Engineer: The target is the RNA-binding protein Hfq from Granulibacter bethesdensis: MASEKSQNVQDVFLNHVRKSKTPVTVFLVNGVKLQGIITWFDNFSVLLRRDGHTQLVYKHAISTVMPGAPIQLFDATKPEGDLGRDTAAYSDE

The starting design is an 80-residue minibinder: SSEEDQAEIEELGIEAGRLLREYQRLSGKMSPEQRAEFEHLHELQWIAVATTPDKKVLISNLKKIRDRARELIREIKANQ

Computed backbone of the complex, before any changes:
């Protein structure tokens, strides 16, 4: 199974936005911003689709990825105010 | 103010990119512990961006990450 403590938040995030087709803005280390839909990723790279193009972006060139709308990383929907958002946790409770 | 918060998040993202690039340039000059800590800060940045819907909370978290990353880079540069 996966390595101990090797859960990768980046992979969890990328998989969520890929599955949901959530628009993202990718900030590159050189200051460039790319907007699109993440359609694929692996350990080293991300494919970003926009305007009929597919662009390969290496993960080491990515500073941050900002979703266009808040997302849930834990596949839970819970209409809670501050508590549901303060731990980066699920909103099941 | 939501426009102001969005602009600040963007500036923090650009600064994070500058720090990451500088870190990459300094990789031959840092200890394994320093590298591991910077990589942890980078992961915390992704967590914050992915899971923090409140822009003011996100800005606060990103600033904390920025400040720690700047300290590490300063330490690495001081050892040259």
């Amino acid at each position: 199974m996966a390595s101990e403590k090797s859960q990768n938040v980046q992979d969890v995030f990328l998989n969520h936005v890929r599955k949901s087709k959530t628009p993202v803005t990718v900030f590159l280390v050189n200051g460039v911003k790319l907007q699109g839909i993440i359609t694929w990723f692996d350990n080293f790279s991300v494919l970003l689709r926009r305007d009929g193009h597919t662009q390969l972006v290496y993960k080491h060139a990515i500073s941050t990825v900002m979703p266009g709308a808040p997302i849930q990383l834990f596949d839970a929907t819970k209409p809670e105010g501050d508590l549901g958002r303060d731990t980066a946790a699920y909103s099941d409770e | 103010s939501s426009e102001e918060d969005q602009a600040e998040i963007e500036e923090l993202g650009i600064e994070a990119g500058r720090l990451l690039r500088e870190y990459q340039r300094l990789s031959g000059k840092m200890s394994p512990e320093q590298r591991a800590e910077f990589e942890h800060l980078h992961e915390l940045q992704w967590i914050a961006v992915a899971t923090t819907p409140d822009k003011k909370v996100l800005i606060s978290n990103l600033k904390k990450i920025r400040d720690r990353a700047r300290e590490l880079i300063r330490e690495i540069k001081a050892n040259q």

Analyst: Every structure and outcome here is a computed prediction rather than a measurement.

Engineer: In the first round, does W46D/V49L on the binder help or hurt?

Analyst: It hurts predicted binding badly. On helix 2, W46 lay against the target's Q10, F13, L14, I62 and V65, and V49 against target M66. The variant has no reliable pose. A small, charged aspartate probably suits that largely nonpolar patch poorly, though the leucine may share the blame.

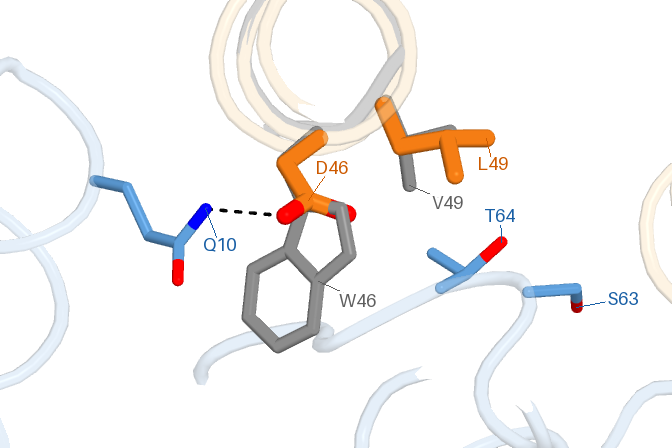
W46D/V49L near target Q10, S63 and T64, with the old binder overlaid on the new pose, old side chains gray, new ones orange and target residues blue. Throughout, dashed lines are the polar contacts of just the one model drawn; only those that persist from model to model count as bonds in the text.

Engineer: Up, down or flat: how does A16S/E43I affect binding?

Analyst: Flat, in the prediction. On helix 1, A16 only grazed target S63, and serine hydrogen-bonds to it, but the binder's G13 loses its backbone bond to that same residue. One bond may simply replace another. On helix 2, isoleucine rests on target V9 as glutamate did. The starting design remains the running best.

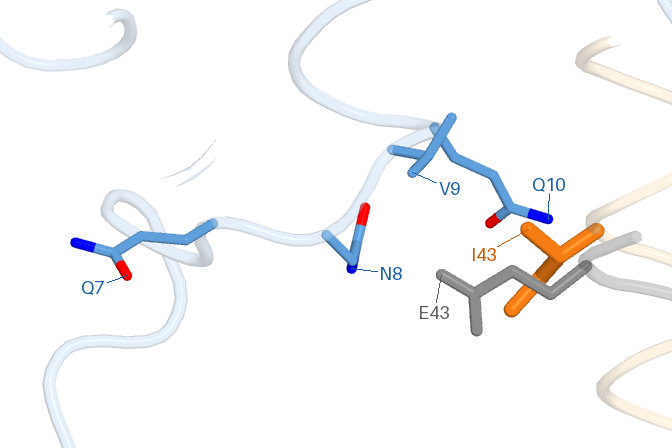
E43I beside target Q7, N8, V9 and Q10.

Engineer: What does Q6L/E10I do to the strength of the complex?

Analyst: It is predicted to weaken it, and the pose becomes uncertain. On helix 1, Q6 hardly reached target M66, whereas E10 lay against target F27 and K33 and formed a salt bridge with the lysine. Isoleucine cannot pair with that positive charge, a plausible cause, although neither substitution is isolated.

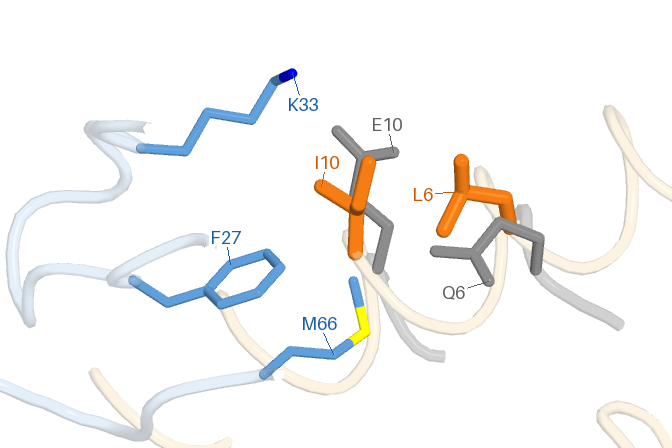
Q6L/E10I with target F27, K33 and M66.

Engineer: Should E10D/Q45T bind worse than the running best?

Analyst: No, it is expected to bind better, and it becomes the running best. The shorter aspartate keeps the salt bridge to target K33 while leaving F27. On helix 2, Q45 bonded to the backbone of target S63 and leaned on T64, which threonine only brushes. Binder G13 also loses its bond to target S63. These losses don't explain the gain.

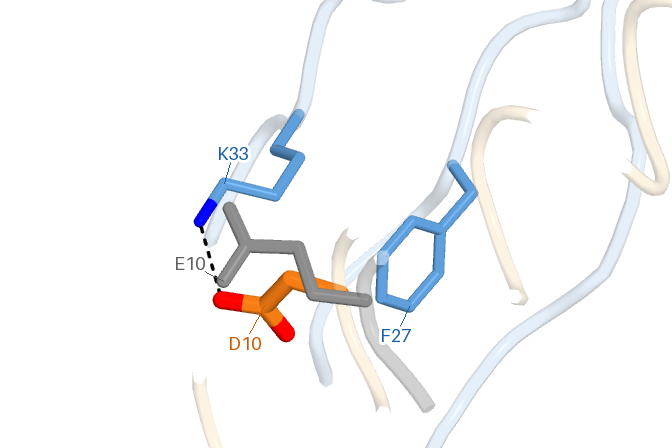
E10D beside target F27 and K33.

Engineer: Which direction does affinity move with Q6A/I14E/I47L?

Analyst: Predicted affinity falls steeply, with no dependable pose. Binder Q6 was marginal, but I14 on helix 1 sat against target G31, and I47 on helix 2 against target V9. Placing a charge where I14 made a nonpolar contact could be costly, though three simultaneous substitutions leave the cause open.

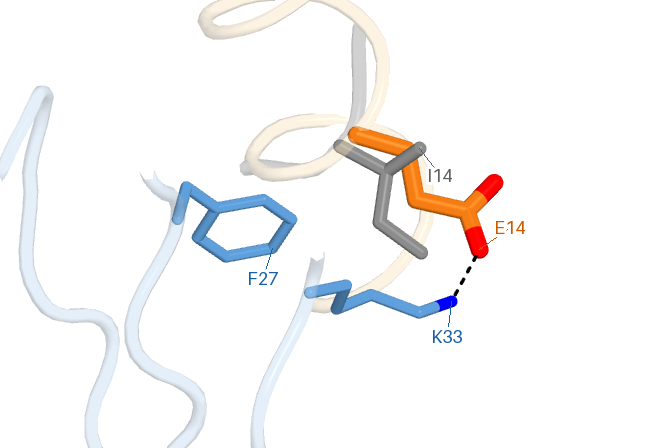
I14E near target F27 and K33, with the old binder overlaid on the new pose.

Engineer: Does D10E/I76V help or hurt?

Analyst: It hurts slightly in the prediction, so D10 stays. Glutamate keeps the salt bridge to target K33 and reaches F27, while position 76 on helix 3 has no stable target contact either way. Binder G13 regains its bond to target S63, but W46 loses one there, and binder I9 and P53 come off target M66 and P70. Those losses may outweigh the gains.

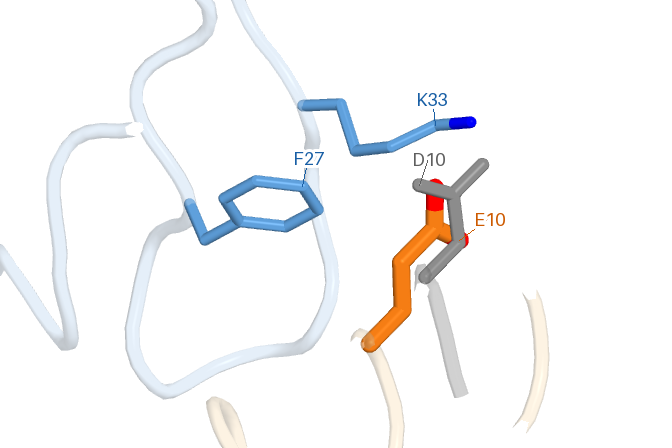
D10E beside target F27 and K33.

Engineer: Is binding up, down or flat with H42S/W46R?

Analyst: Far down, as modelled, and the binder cannot be placed reliably. On helix 2, H42 hydrogen-bonded to target Q10 and touched S63. W46 covered target Q10, F13, T64 and V65 and bonded to the S63 backbone. Both charged replacements for W46 accompany large losses, suggesting that its broad aromatic ring matters, though neither comes alone.

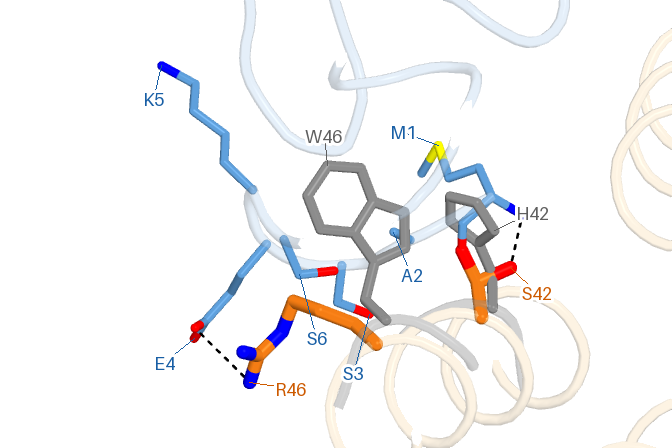
H42S/W46R with target M1 through S6, the old binder overlaid on the new pose.

Engineer: What does G17A/R18F/E43Q do to the strength of the complex?

Analyst: It strengthens the predicted complex, and all three carry forward. On helix 1, G17 made a backbone bond to target S63, whereas alanine sets its methyl group against target V29. Alanine also generally favors a helix more than glycine does. Binder R18 skimmed target V29, and F18 skims V29 and N30. Binder Q43 loosens the contact with target V9. Alanine is an appealing explanation, but the gain belongs to the set.

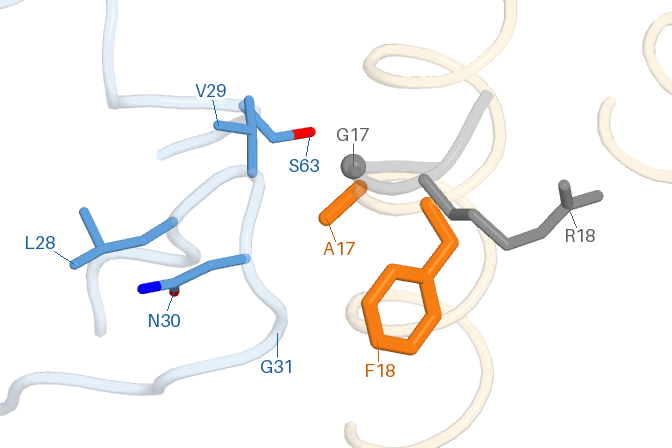
G17A/R18F with target L28, V29, N30, G31 and S63.

Engineer: Should I14P/F18R/V49L bind worse than the running best?

Analyst: Yes, far worse by prediction, with no trustworthy pose. Binder I14 and F18 only lightly touched the target stretch from F27 to G31, while V49 rested on target M66. Proline lacks the backbone hydrogen a helix needs and may distort helix 1. V49L could contribute too.

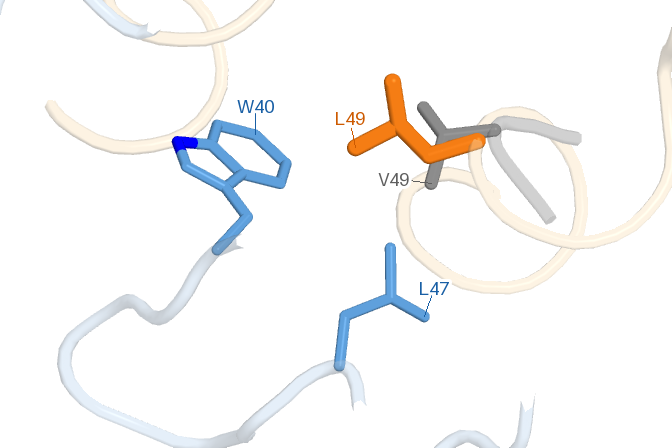
V49L with target W40 and L47, the old binder overlaid on the new pose.

Engineer: Which way does affinity move with A17V/V49R?

Analyst: Sharply downward in the prediction, and the pose is uncertain. Binder A17 fitted against target V29, and V49 against target M66. A branched valine may crowd the first site, and arginine brings length and charge to a nonpolar contact at the second.

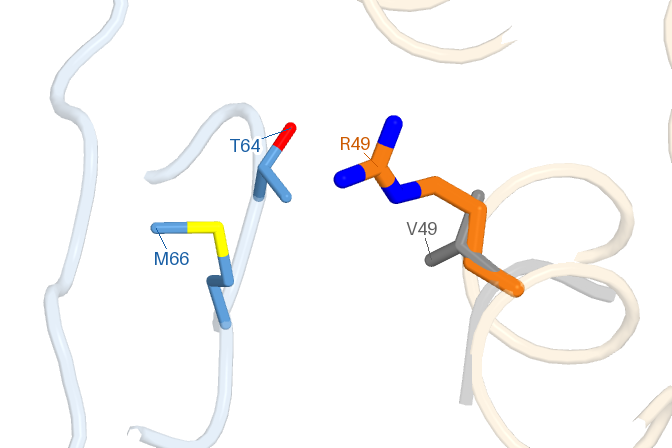
V49R near target T64 and M66, with the old binder overlaid on the new pose.

Engineer: Does G13L/T45Q help or hurt?

Analyst: It helps predicted binding greatly, giving a new running best. On helix 1, G13 scarcely reached target F27, and leucine now lies against that ring. On helix 2, the restored glutamine hydrogen-bonds to target T64, where threonine only made contact. Binder V49 also gains T64, although D10, H42 and A50 each lose some packing. Covering an aromatic surface and adding a polar bond plausibly both contribute.

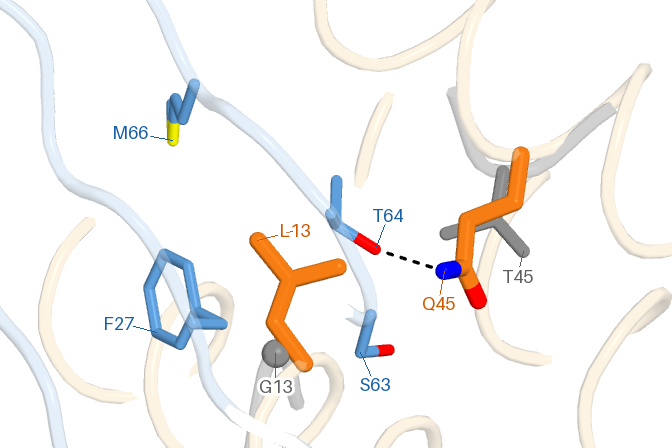
G13L/T45Q with target F27, S63, T64 and M66.

Engineer: Up, down or flat for A17M/Q45Y?

Analyst: Predicted binding goes far down, leaving no credible pose. Methionine is much longer than the alanine that met target V29, and tyrosine puts a rigid ring where glutamine bonded to target T64. Either could be too bulky for its site.

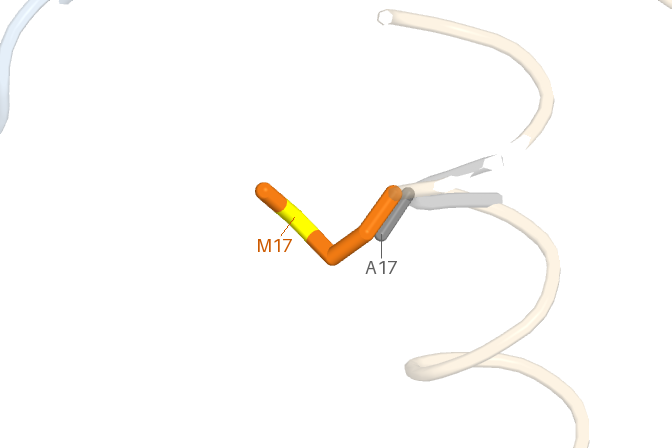
A17M, with the old binder overlaid on the new pose.

Engineer: What does R21G/I47L do to the strength of the complex?

Analyst: It weakens the modelled complex severely, and no pose is dependable. R21 on helix 1 lay against target V29, while I47 only grazed target V9. Glycine removes a side chain and can loosen a helix, but these modest contacts don't explain so large a loss.

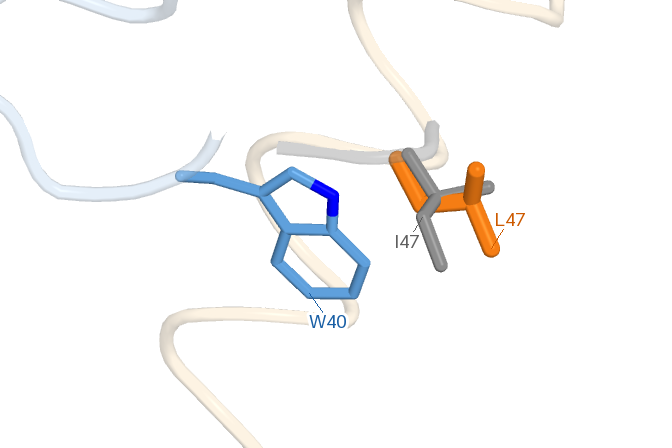
I47L with target W40, the old binder overlaid on the new pose.

Engineer: Should we expect Q24L/V49N to bind worse than the running best?

Analyst: Yes, it is predicted to bind far worse. Q24 on helix 1 brushed target V29 and H60, and leucine makes no lasting contact. Binder N49 still touches target M66 and now hydrogen-bonds to T64, but the pose shifts and binder F18 leaves target N30 and G31. A new hydrogen bond may be poor compensation for valine's nonpolar fit.

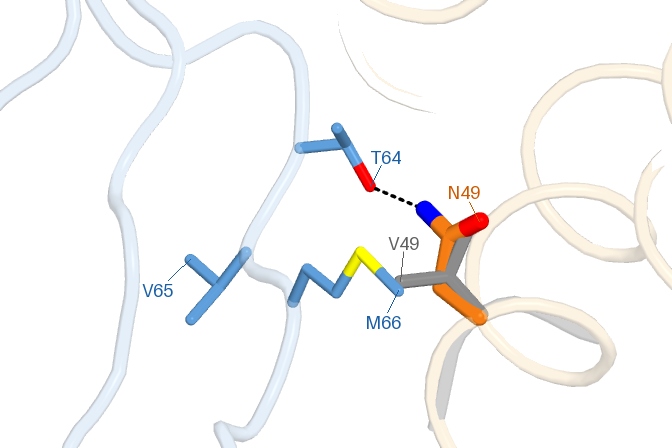
V49N near target T64, V65 and M66, with the old binder overlaid on the new pose.

Engineer: Which direction does affinity take with I14V/I47L/K56R?

Analyst: Slightly downward, as computed. Binder V14 keeps isoleucine's contact with target F27, L47 remains at the fringe of target V9, and position 56 on helix 3 has no consistent contact before or after. The smaller valine may cover F27 less well. The mild result also suggests that I47L alone doesn't account for the earlier large losses.

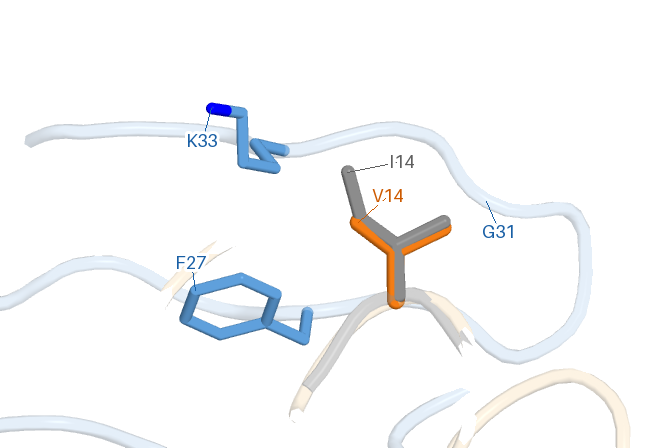
I14V beside target F27, G31 and K33.

Engineer: Does L20T/R21M help or hurt?

Analyst: It hurts predicted binding. On helix 1, L20 lay across target V29 and S63. Threonine keeps V29 and hydrogen-bonds to S63, while methionine touches V29 as arginine did. Binder L13 and Q24 even gain contacts, so the loss has no obvious source, though giving up leucine's larger nonpolar surface may matter.

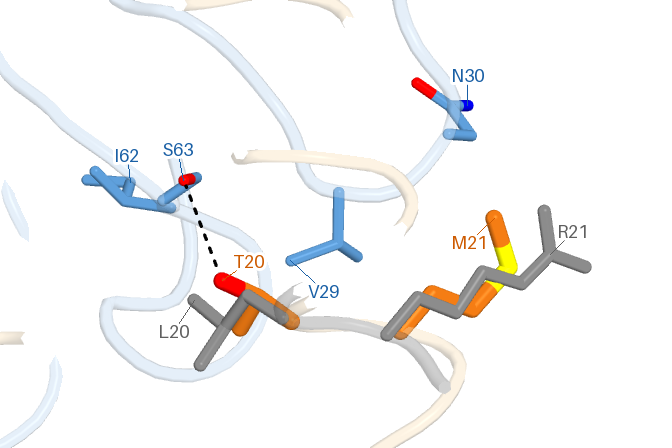
L20T/R21M with target V29, N30, I62 and S63.

Engineer: Is Q24N/K29F up, down or flat?

Analyst: Slightly up in the prediction, making it the running best. Asparagine gives up the faint contacts of binder Q24 with target V29 and H60. The binder's own position 29, in a loop, has no stable target contact as lysine or phenylalanine. The contacts don't account for this small gain.

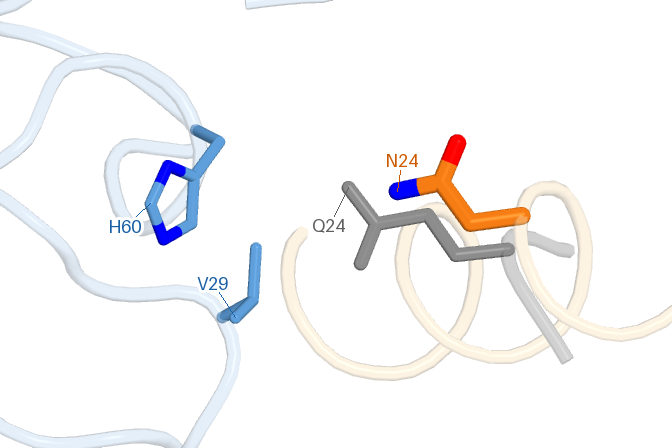
Q24N with target V29 and H60.

Engineer: What does D10E/L20H/P53A do to the strength of the complex?

Analyst: Nothing notable is predicted, so the running best stays. Binder E10 keeps target F27 and the K33 salt bridge, and it gains target M66, as does binder L13, while I9 loses it. Histidine covers target V29 and S63 as leucine did, and alanine in the loop retains proline's contact with target P70. Preserving those partners may explain the tolerance.

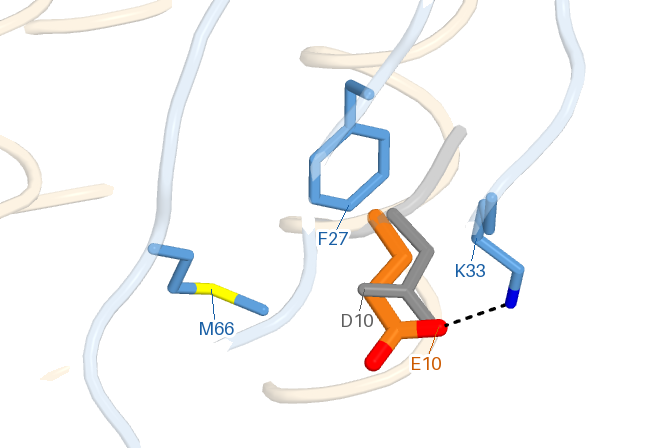
D10E with target F27, K33 and M66.

Engineer: Should D10E/R21G bind worse than the running best?

Analyst: No, it is expected to bind about the same, and it isn't carried forward. Glutamate again keeps the salt bridge and reaches target M66 as binder I9 lets go. R21 only skimmed target V29 and N30 here, and glycine has no lasting contact. So R21G can be tolerated, and the large loss with R21G/I47L probably depends on that combination or its background.

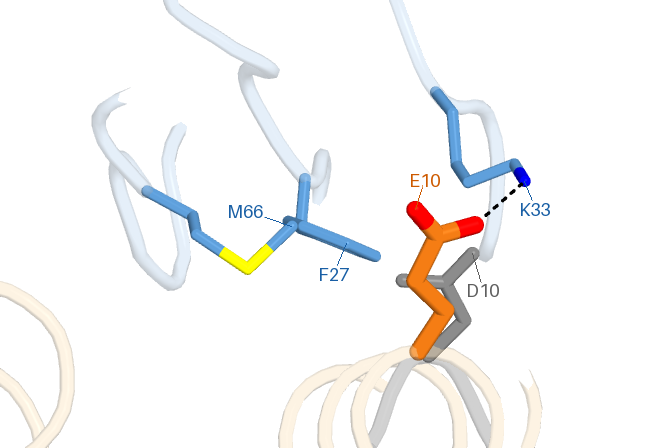
D10E beside target F27, K33 and M66.

Engineer: Which design is best overall?

Analyst: The one from the Q24N/K29F round, which carries E10D/G13L/G17A/R18F/Q24N/K29F/E43Q relative to the start. It has a confidently modelled interface and is predicted to bind far better than the starting design: SSEEDQAEIDELLIEAAFLLREYNRLSGFMSPEQRAEFEHLHQLQWIAVATTPDKKVLISNLKKIRDRARELIREIKANQ

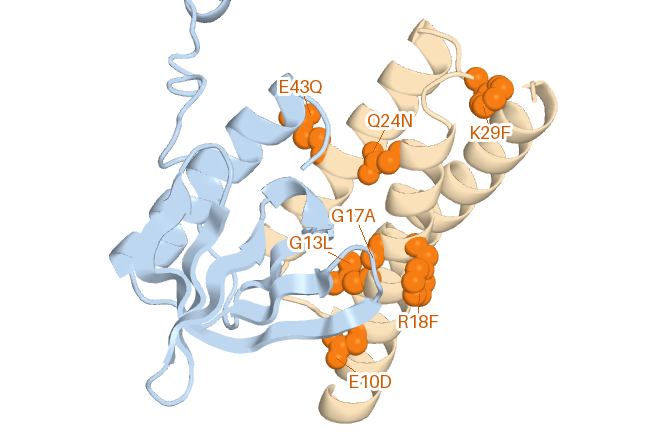
The whole final complex, with the target pale blue, the binder pale orange and side chains that differ from the start as orange spheres.

Engineer: What does this target want from a binder?

Analyst: The predictions favor two helices with closely fitted nonpolar side chains and a few polar anchors. On helix 1, they favor an acid at position 10 to pair with target K33, with little separating aspartate from glutamate. Binder L13 and I14 cover target F27, a small A17 meets target V29, and F18 lies on target N30 and G31. Position 20 spans target V29 and S63 as either leucine or histidine.

On helix 2, they favor the large aromatic W46 against target Q10, F13 and S63 through V65, and a compact, nonpolar V49 on target T64 and M66. Binder H42 and W46 hydrogen-bond to the target's S63 backbone, and Q45 to target T64. Binder A50, T51 and P53 extend the interface onto the target loop at I71, L73 and P70.

The predictions argue against charge at binder position 46, larger or polar residues at 49, bulk at 17, tyrosine at 45, proline or glutamate at 14, and losing the acid at 10. Each warning is an inference from combined substitutions. An extra hydrogen bond is no guarantee of better predicted binding, especially where it replaces nonpolar packing.